The target was a type II toxin-antitoxin system mRNA interferase toxin of the RelE/StbE family, from Leptolyngbyaceae.

Target sequence: MAYRVEFKTEALAEIERLSPTNQERVLRKIRWLGDHFEQLTPQALTGNLSGLFKLRIGDYRSLYSFNDETELITIHRIGHRSGIYL

Starting nanobody (VHH), numbered sequentially along the chain: DVQLQASGGGSVQAGGSLRLSCVASQNISSFNLLGWYRQVPGSQRERVALIISIFTVYAGSVEGRFTISRDNAKNSIYLQMNNLKPEDSAVYYCRAKGYNDYWGQGTQVTVSS

The two are predicted to dock like this:
Amino acid sequence: MAYRVEFKTEALAEIERLSPTNQERVLRKIRWLGDHFEQLTPQALTGNLSGLFKLRIGDYRSLYSFNDETELITIHRIGHRSGIYL
Amino acid sequence: DVQLQASGGGSVQAGGSLRLSCVASQNISSFNLLGWYRQVPGSQRERVALIISIFTVYAGSVEGRFTISRDNAKNSIYLQMNNLKPEDSAVYYCRAKGYNDYWGQGTQVTVSS
């Protein structure tokens, strides 16, 4: 069963600043996450990012949370791996 | 240069419906972001409904009542607005963004109680 995907305002702004090619790559992988989430083991983050999980998209990362009861994934951040954890 | 012309606004009573249209002067299939935004005087323009590549995103206040759609053959973007409320009153602007960012001139929606 596919999980629905929502985006926080900050994630939408980050997506808008990507090149069209990177936007498509990022968004395709996020759709894949929603479609396959039941078969995945989420990769948890720690420290000041506790409660969030990461999705690898080449050199980019998406930080997300999820709710299994509502079958909802919430995208909090999208950015380059070199800066997104800071 | 792409021009967007928004239309379909008007006055309706609460609970009513309107359908907004936005016609682009060129092919819209190449834009990664198509959408509708709205603005009340004195406030910031807010996102209402977006088509971003393969995703459709709605503001929480309109989810379940509004539907964004596109027709590439007509170079058009639509917003079907059902169960309208007075707080939906605003100027509605369409947007098409790829490498360049284009905005329509707006269409007024007024919902009376």
């Amino acid at each position: 069963m596919a999980y629905r995907v929502e985006f926080k305002t900050e994630a939408l702004a980050e997506i808008e600043r990507l090149s069209p090619t990177n936007q498509e790559r990022v968004l395709r992988k996020i759709r894949w996450l929603g479609d396959h989430f039941e078969q995945l083991t989420p990769q948890a983050l720690t420290g000041n990012l506790s409660g969030l999980f990461k999705l690898r998209i080449g050199d980019y990362r998406s930080l997300y949370s999820f709710n299994d009861e509502t079958e909802l994934i919430t995208i909090h951040r999208i950015g380059h791996r070199s800066g997104i954890y800071l | 240069d792409v021009q967007l012309q928004a239309s379909g606004g008007g006055s309706v009573q609460a609970g009513g419906s309107l359908r907004l249209s936005c016609v682009a002067s060129q092919n819209i299939s190449s834009f990664n972001l198509l959408g509708w935004y709205r603005q009340v005087p004195g406030s910031q323009r807010e996102r209402v409904a977006l088509i971003i590549s393969i995703f459709t995103v709605y503001a929480g206040s309109v989810e379940g009542r509004f539907t964004i759609s596109r027709d590439n053959a007509k170079n058009s973007i639509y917003l079907q607005m059902n169960n309208l409320k007075p707080e939906d009153s605003a100027v509605y602007y369409c947007r098409a963004k790829g490498y360049n960012d284009y905005w329509g001139q707006g269409t007024q929606v007024t919902v009376s109680s």

All structures and binding outcomes here were predicted by computation, and none was measured experimentally.

## Step 1

F55Y/Y99L made the nanobody less likely to bind, by the model, so the starting design remained the parent. In CDR2, F55 had reached across target V5 and F7 on a strand and L27, I30 and R31 on a helix. Tyrosine kept only the strand contacts, perhaps because its hydroxyl suited this largely nonpolar patch poorly. In CDR3, Y99 had rested on target P20, which leucine only grazed. Either loss could have contributed.

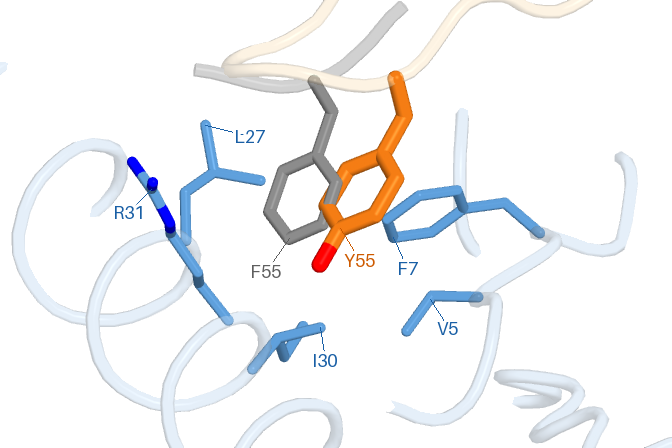
F55Y with target V5, F7, L27, I30 and R31; close-ups show the old side chain in gray, the new one in orange and target residues in blue. Each close-up shows one of several predicted models, with close polar atoms joined by dashes; the text follows the consensus of the predictions, so the two can differ.

## Step 2

I52F/Y58A performed about as well as the parent in silico and was not kept. CDR2 residue I52 had packed against target L27, and the larger phenylalanine also reached F7, L12 and I15. However, binder N32 lost its hydrogen bond to target Q23, and binder V57 left target F7, possibly offsetting the gain. Position 58 had no stable contact before or after.

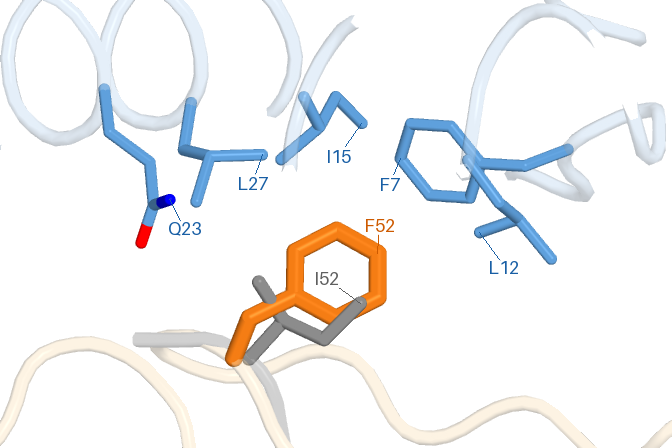
I52F near target F7, L12, I15, Q23 and L27.

## Step 3

With I54A/K97N, the modelled likelihood of binding was essentially unchanged, and the parent stayed. Alanine at CDR2 position 54 still touched target R31, suggesting that this contact needed little bulk. In CDR3, K97 had only brushed target E16, whereas asparagine formed a hydrogen bond to target Q23. The pair brought no net benefit despite that bond.

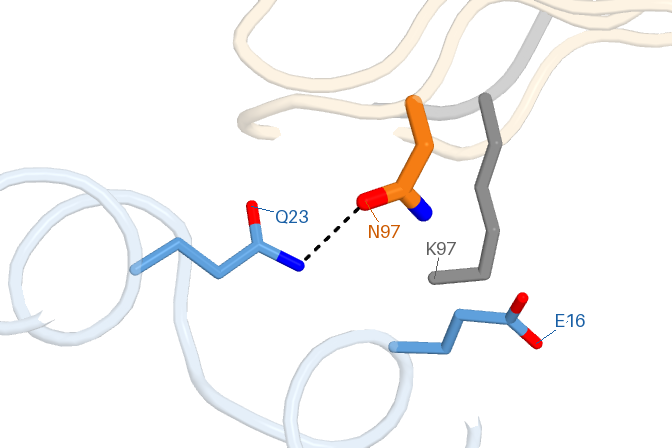
K97N with target E16 and Q23.

## Step 4

I54V/D101S outperformed the parent by a wide margin in silico and became the new parent. Valine lay against target R31 as isoleucine had, and CDR3 position 101 made no lasting target contact as either aspartate or serine. The contacts did not explain the gain, and neither substitution could be credited alone.

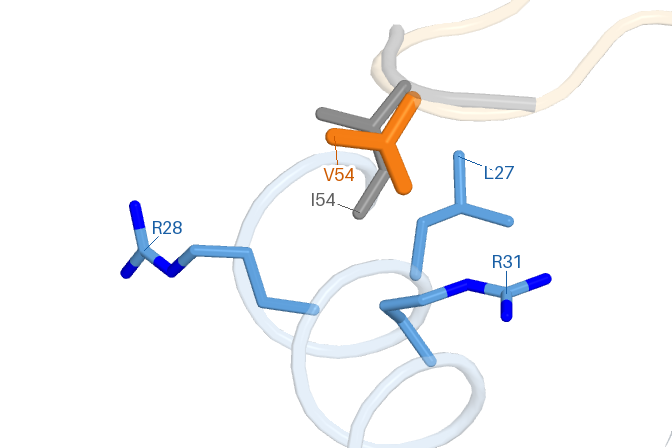
I54V beside target L27, R28 and R31.

## Step 5

I52M/F55V underperformed in silico and was dropped. In the parent, I52 touched target I15 and L27; methionine exchanged I15 for F7 and L12. Valine at 55 kept target F7 and L27 but lost V5, I30 and R31, probably being too short to span the patch as the ring had. Binder N32 also stopped packing on target P20, and binder V57 on target L12.

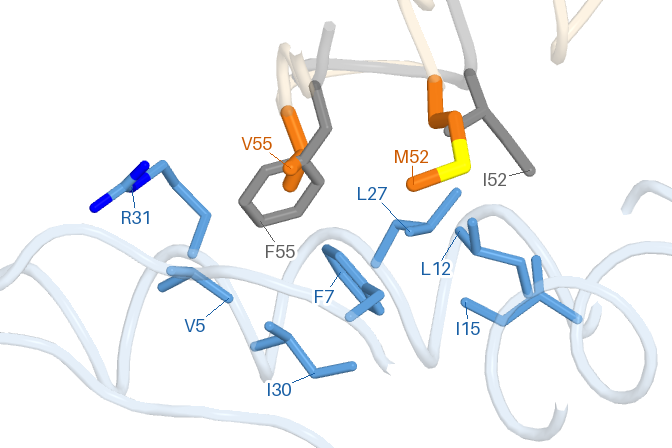
F55V and I52M among target V5, F7, L12, I15, L27, I30 and R31.

## Step 6

The model rated R95K/Y99M less likely to bind, and the parent was retained. Lysine preserved the salt bridge from CDR3 position 95 to target E16, and methionine still lay on target P20. Nearby, binder K97 traded its hydrogen bond to the target E16 backbone for packing, and binder N32 lost its packing on P20. These indirect changes may have mattered, since both substituted positions kept their partners.

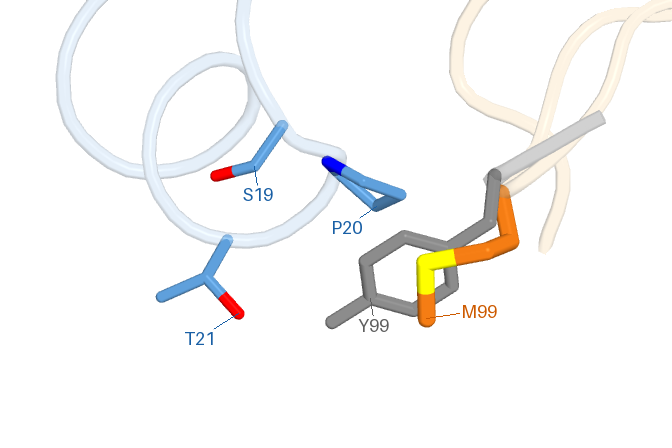
Y99M next to target S19, P20 and T21.

## Step 7

T56H/Y99D underperformed badly in silico and was discarded. CDR2 position 56 had no steady partner as threonine or histidine. Aspartate at 99 made only marginal contact with target P20, where tyrosine had packed. A proline ring offers a nonpolar face that suits an aromatic ring better than a short, charged side chain, making Y99D the more plausible cause.

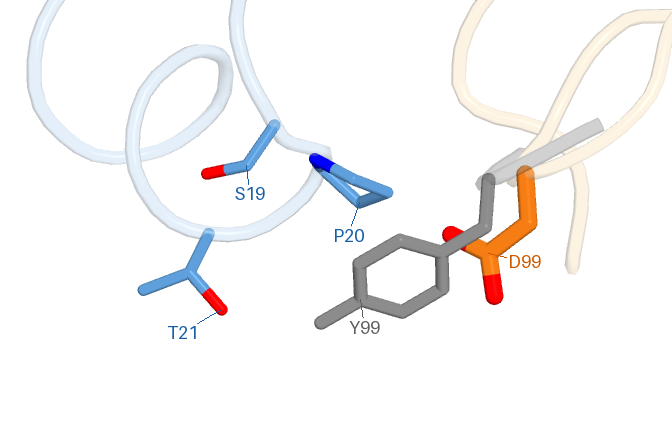
Y99D with target S19, P20 and T21.

## Step 8

L50I/F55L was far less likely to bind, by the model, and was set aside. At CDR2 position 50, a glancing contact with target E16 became an equally faint one with L12. Leucine at 55 held target F7 and R31 but gave up V5, L27 and I30, suggesting that hydrophobicity alone could not replace the flat ring. Binder V54 gained packing on target R28 and a backbone hydrogen bond to R31, while binder K97 lost its bond to the target E16 backbone.

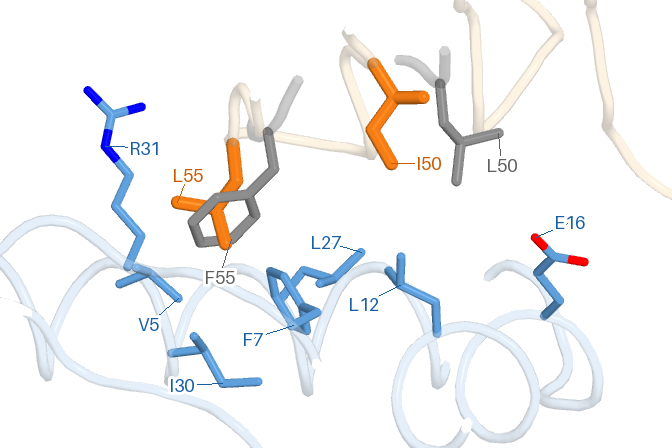
F55L and L50I with target V5, F7, L12, E16, L27, I30 and R31.

## Step 9

I52F/G98E outperformed the parent in silico and was carried forward. Phenylalanine kept isoleucine's contacts with target I15 and L27 and added E16 and Q23, covering more of the helical surface. In CDR3, glutamate packed against target P20, which glycine had scarcely reached, although binder N32 lost its own packing there. I52F had brought no net gain in step 2, so the benefit may have come from G98E, the different parent or the absence of Y58A.

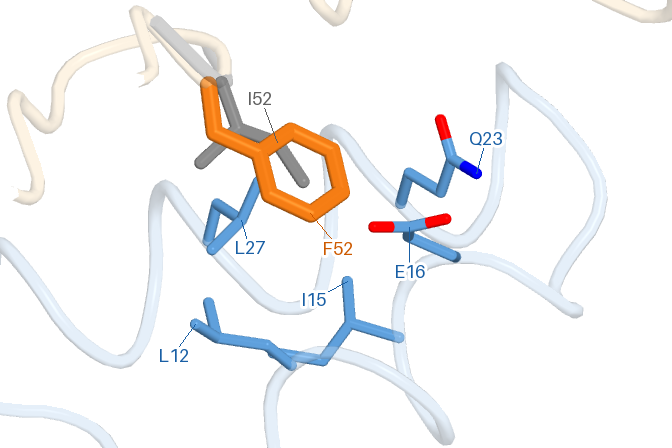
I52F against target L12, I15, E16, Q23 and L27.

## Step 10

F52N/F55Y left the design much less likely to bind, by the model, and was rejected. The parent's F52 covered target I15, E16, Q23 and L27, while F55 covered V5, F7, L27, I30 and R31. The variant could not be placed reliably on the target, so its contacts were unknown. Adding polarity at both positions plausibly disrupted the nonpolar center of the interface.

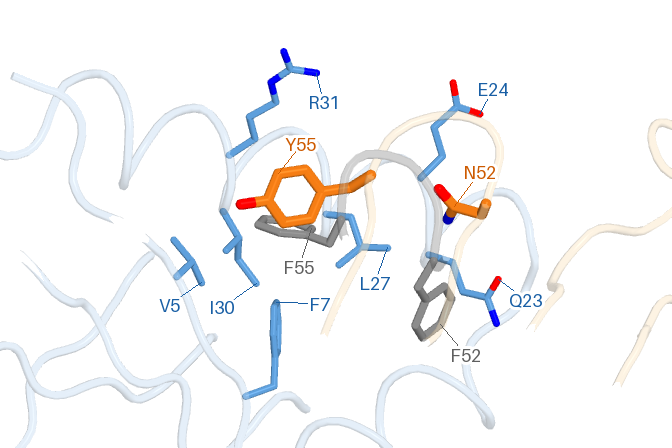
F55Y and F52N with target V5, F7, Q23, E24, L27, I30 and R31.

## Step 11

F55S/R95P fell far below the parent in silico and went no further. Serine retained only a faint touch on target R31 out of the whole patch that F55 had covered, and proline abolished the salt bridge to target E16. The nanobody shifted, with binder L33 leaving target E16 and binder F52 moving from target I15 and E16 toward F7. Losing a hydrophobic anchor and a charge pair together probably allowed this movement.

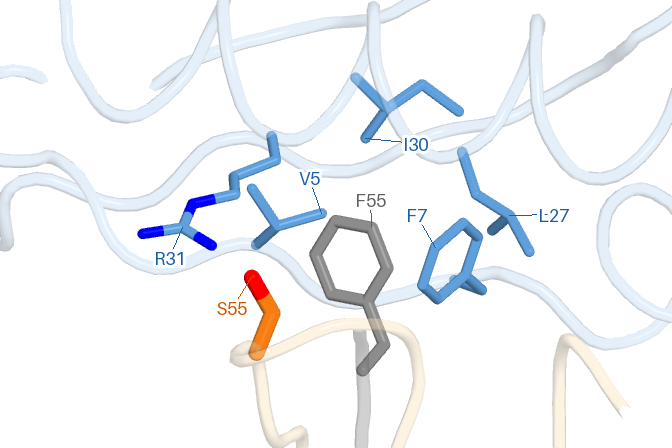
F55S near target V5, F7, L27, I30 and R31.

## Step 12

By the model, N32D/Y99I was much less likely to bind, leaving the parent in place. In CDR1, N32 had hydrogen-bonded to target Q23 and the backbone of P20. Aspartate made neither bond, possibly because it lacks the amide's hydrogen-bond donor. Isoleucine at 99 hardly reached P20, where tyrosine had packed. Binder S53 also lost a hydrogen bond to target E24, and binder F52 came off target Q23.

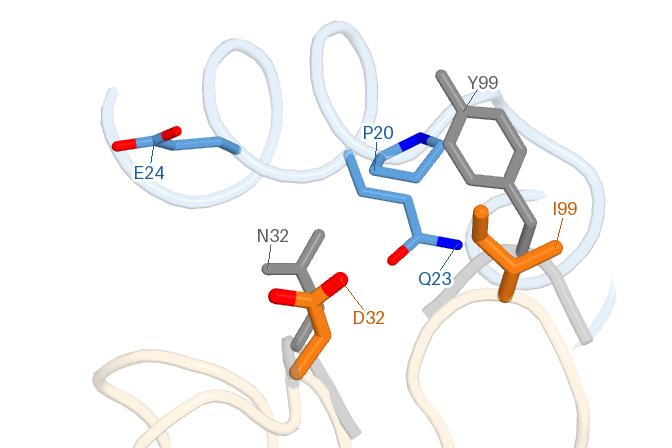
N32D and Y99I with target P20, Q23 and E24.

## Step 13

V57L/Y99F was more likely to bind, by the model, and became the parent. Leucine at CDR2 position 57 contacted target F7 and L12, as valine had, and may have filled the space more snugly. Phenylalanine kept the packing on target P20, suggesting that the tyrosine hydroxyl was dispensable. Framework E63 was also no longer close to the like-charged target E6. Which change helped was unresolved.

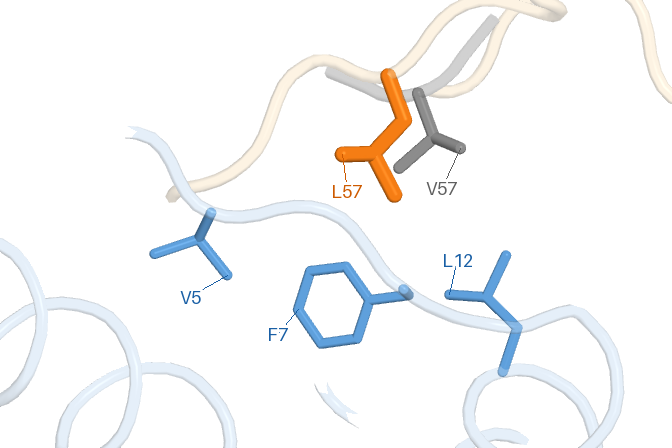
V57L beside target V5, F7 and L12.

## Step 14

R95Y/E98R strongly underperformed in silico and was not adopted. Tyrosine at 95 lost the salt bridge to target E16 and found no stable replacement. Arginine at 98 packed on target P20, which E98 only skimmed in this parent. Framework R47 also left target L12, and binder F52 left target Q23. Moving the arginine along CDR3 apparently could not make up for the lost charge pair.

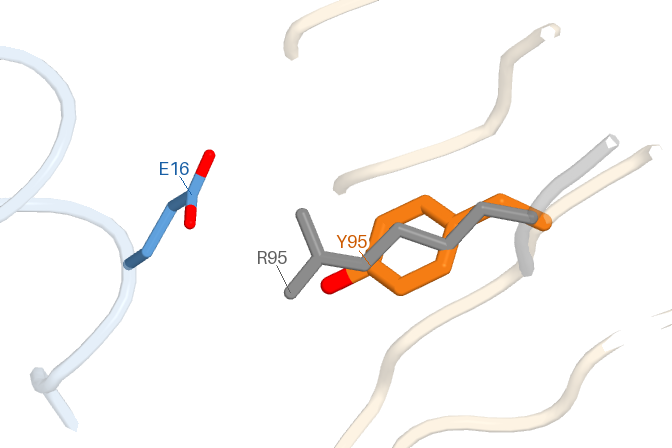
R95Y with target E16.

## Step 15

The model judged K97R/F99L less likely to bind, so the parent stood. K97 had packed against target E16, and arginine instead hydrogen-bonded to that residue's backbone. Leucine at 99 made only slight contact with target P20, as in step 1. The new bond may have been too little to repay the loss of aromatic packing.

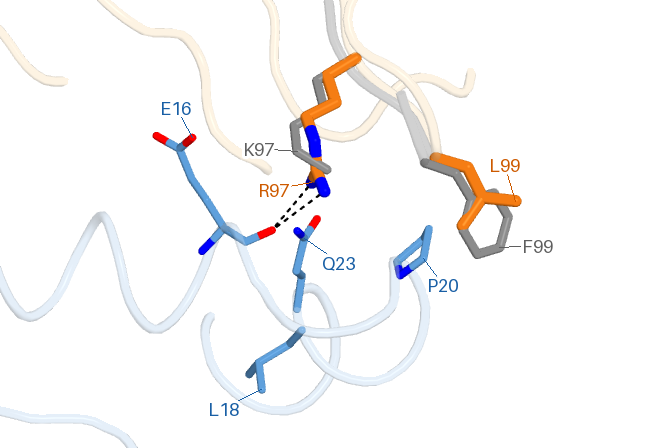
K97R and F99L with target E16, L18, P20 and Q23.

## Step 16

F52I/F99S underperformed by a large margin in silico and was abandoned. F52 had touched target L12, I15, E16, Q23 and L27 in this parent, but isoleucine kept only L27. Serine at 99 all but lost target P20. Binder N32 gained packing on P20 but lost its hydrogen bond to Q23. Shrinking both side chains probably left too much target surface uncovered.

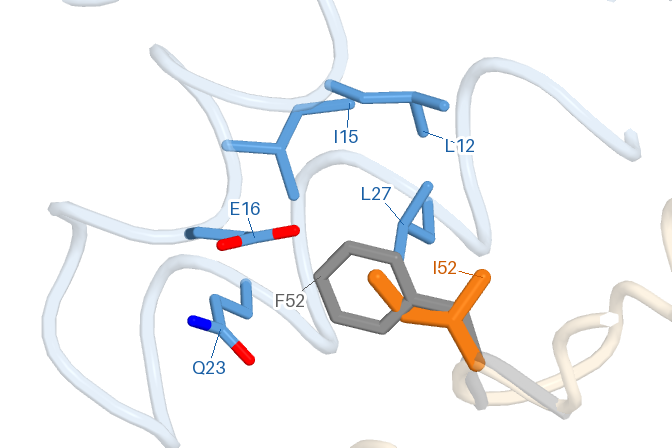
F52I among target L12, I15, E16, Q23 and L27.

## Step 17

With F52L/F55S, binding was far less likely, by the model, and the parent was kept. These substitutions removed the rings that met at target L27 and together covered the surface from the strand to the helices. No dependable binding arrangement emerged, so new contacts could not be assigned. As in step 10, the result suggested that the interface relied on this CDR2 pair.

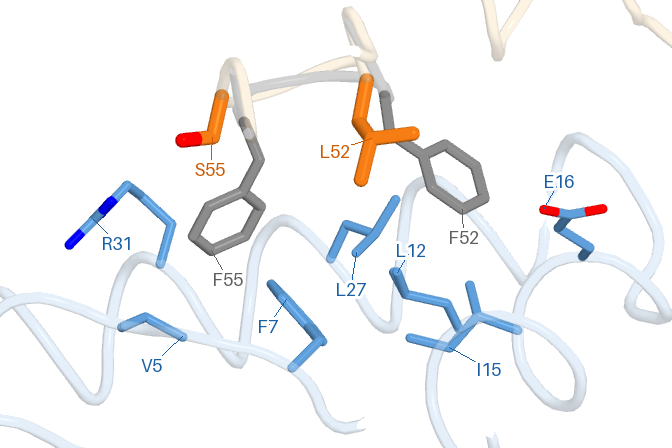
F52L and F55S, with the variant overlaid on the earlier design's pose, near target V5, F7, L12, I15, E16, L27 and R31.

## Step 18

S53E/F99D did much worse than the parent in silico and was not retained. CDR2 residue S53 had hydrogen-bonded to target E24 and packed against L27. Glutamate touched both but replaced the bond with a likely repulsive pairing of negative charges. Aspartate at 99 again had little contact with target P20, so both substitutions may have hurt.

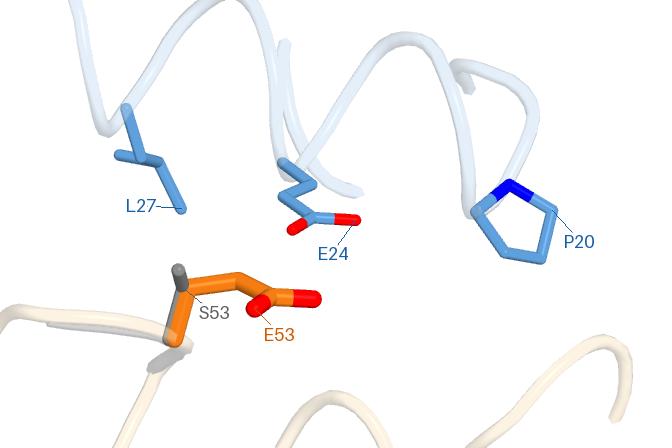
S53E next to target P20, E24 and L27.

## The resulting design

The best design overall came from step 13 and carried I52F/I54V/V57L/G98E/Y99F/D101S. It far outperformed the starting nanobody in silico, and its interface was predicted with confidence.

Final sequence: DVQLQASGGGSVQAGGSLRLSCVASQNISSFNLLGWYRQVPGSQRERVALIFSVFTLYAGSVEGRFTISRDNAKNSIYLQMNNLKPEDSAVYYCRAKEFNSYWGQGTQVTVSS

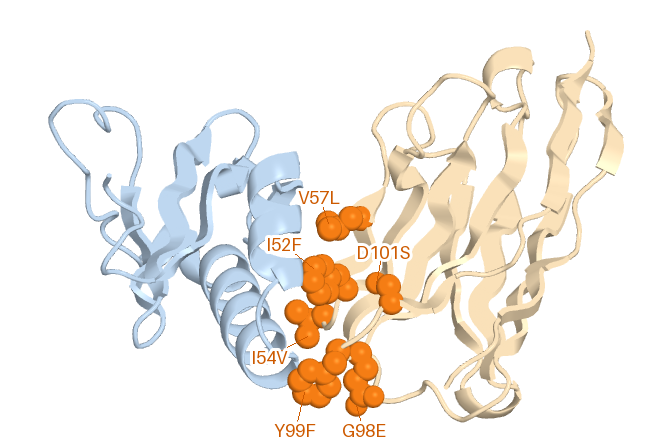
The whole final complex, with the target in pale blue, the nanobody in pale orange and side chains differing from the start as orange spheres.

## What the predictions favor

Because substitutions came in pairs, preferences at single positions were inferences. The predictions favored a hydrophobic CDR2 center, with F55 spanning target V5, F7, L27, I30 and R31, and F52 covering target L12, I15, E16, Q23 and L27. Binder L57 against target F7 and L12, and V54 against target R28 and R31, completed that surface. Every variant replacing F55 underperformed, even with tyrosine.

Target P20 was best served by an aromatic ring at binder position 99; variants with aliphatic, small polar or acidic residues there all fared worse. Around target E16, the model favored R95 for the salt bridge, with binder L33 and K97 packing alongside. Neutral hydrogen-bonding side chains suited the remaining sites: binder N32 for target Q23 and the P20 backbone, and binder S53 for target E24.

The predictions argued against acidic residues at binder positions 32, 53 and 99, against removing the positive charge at 95, and against shrinking or adding polarity to the phenylalanines at 52 and 55.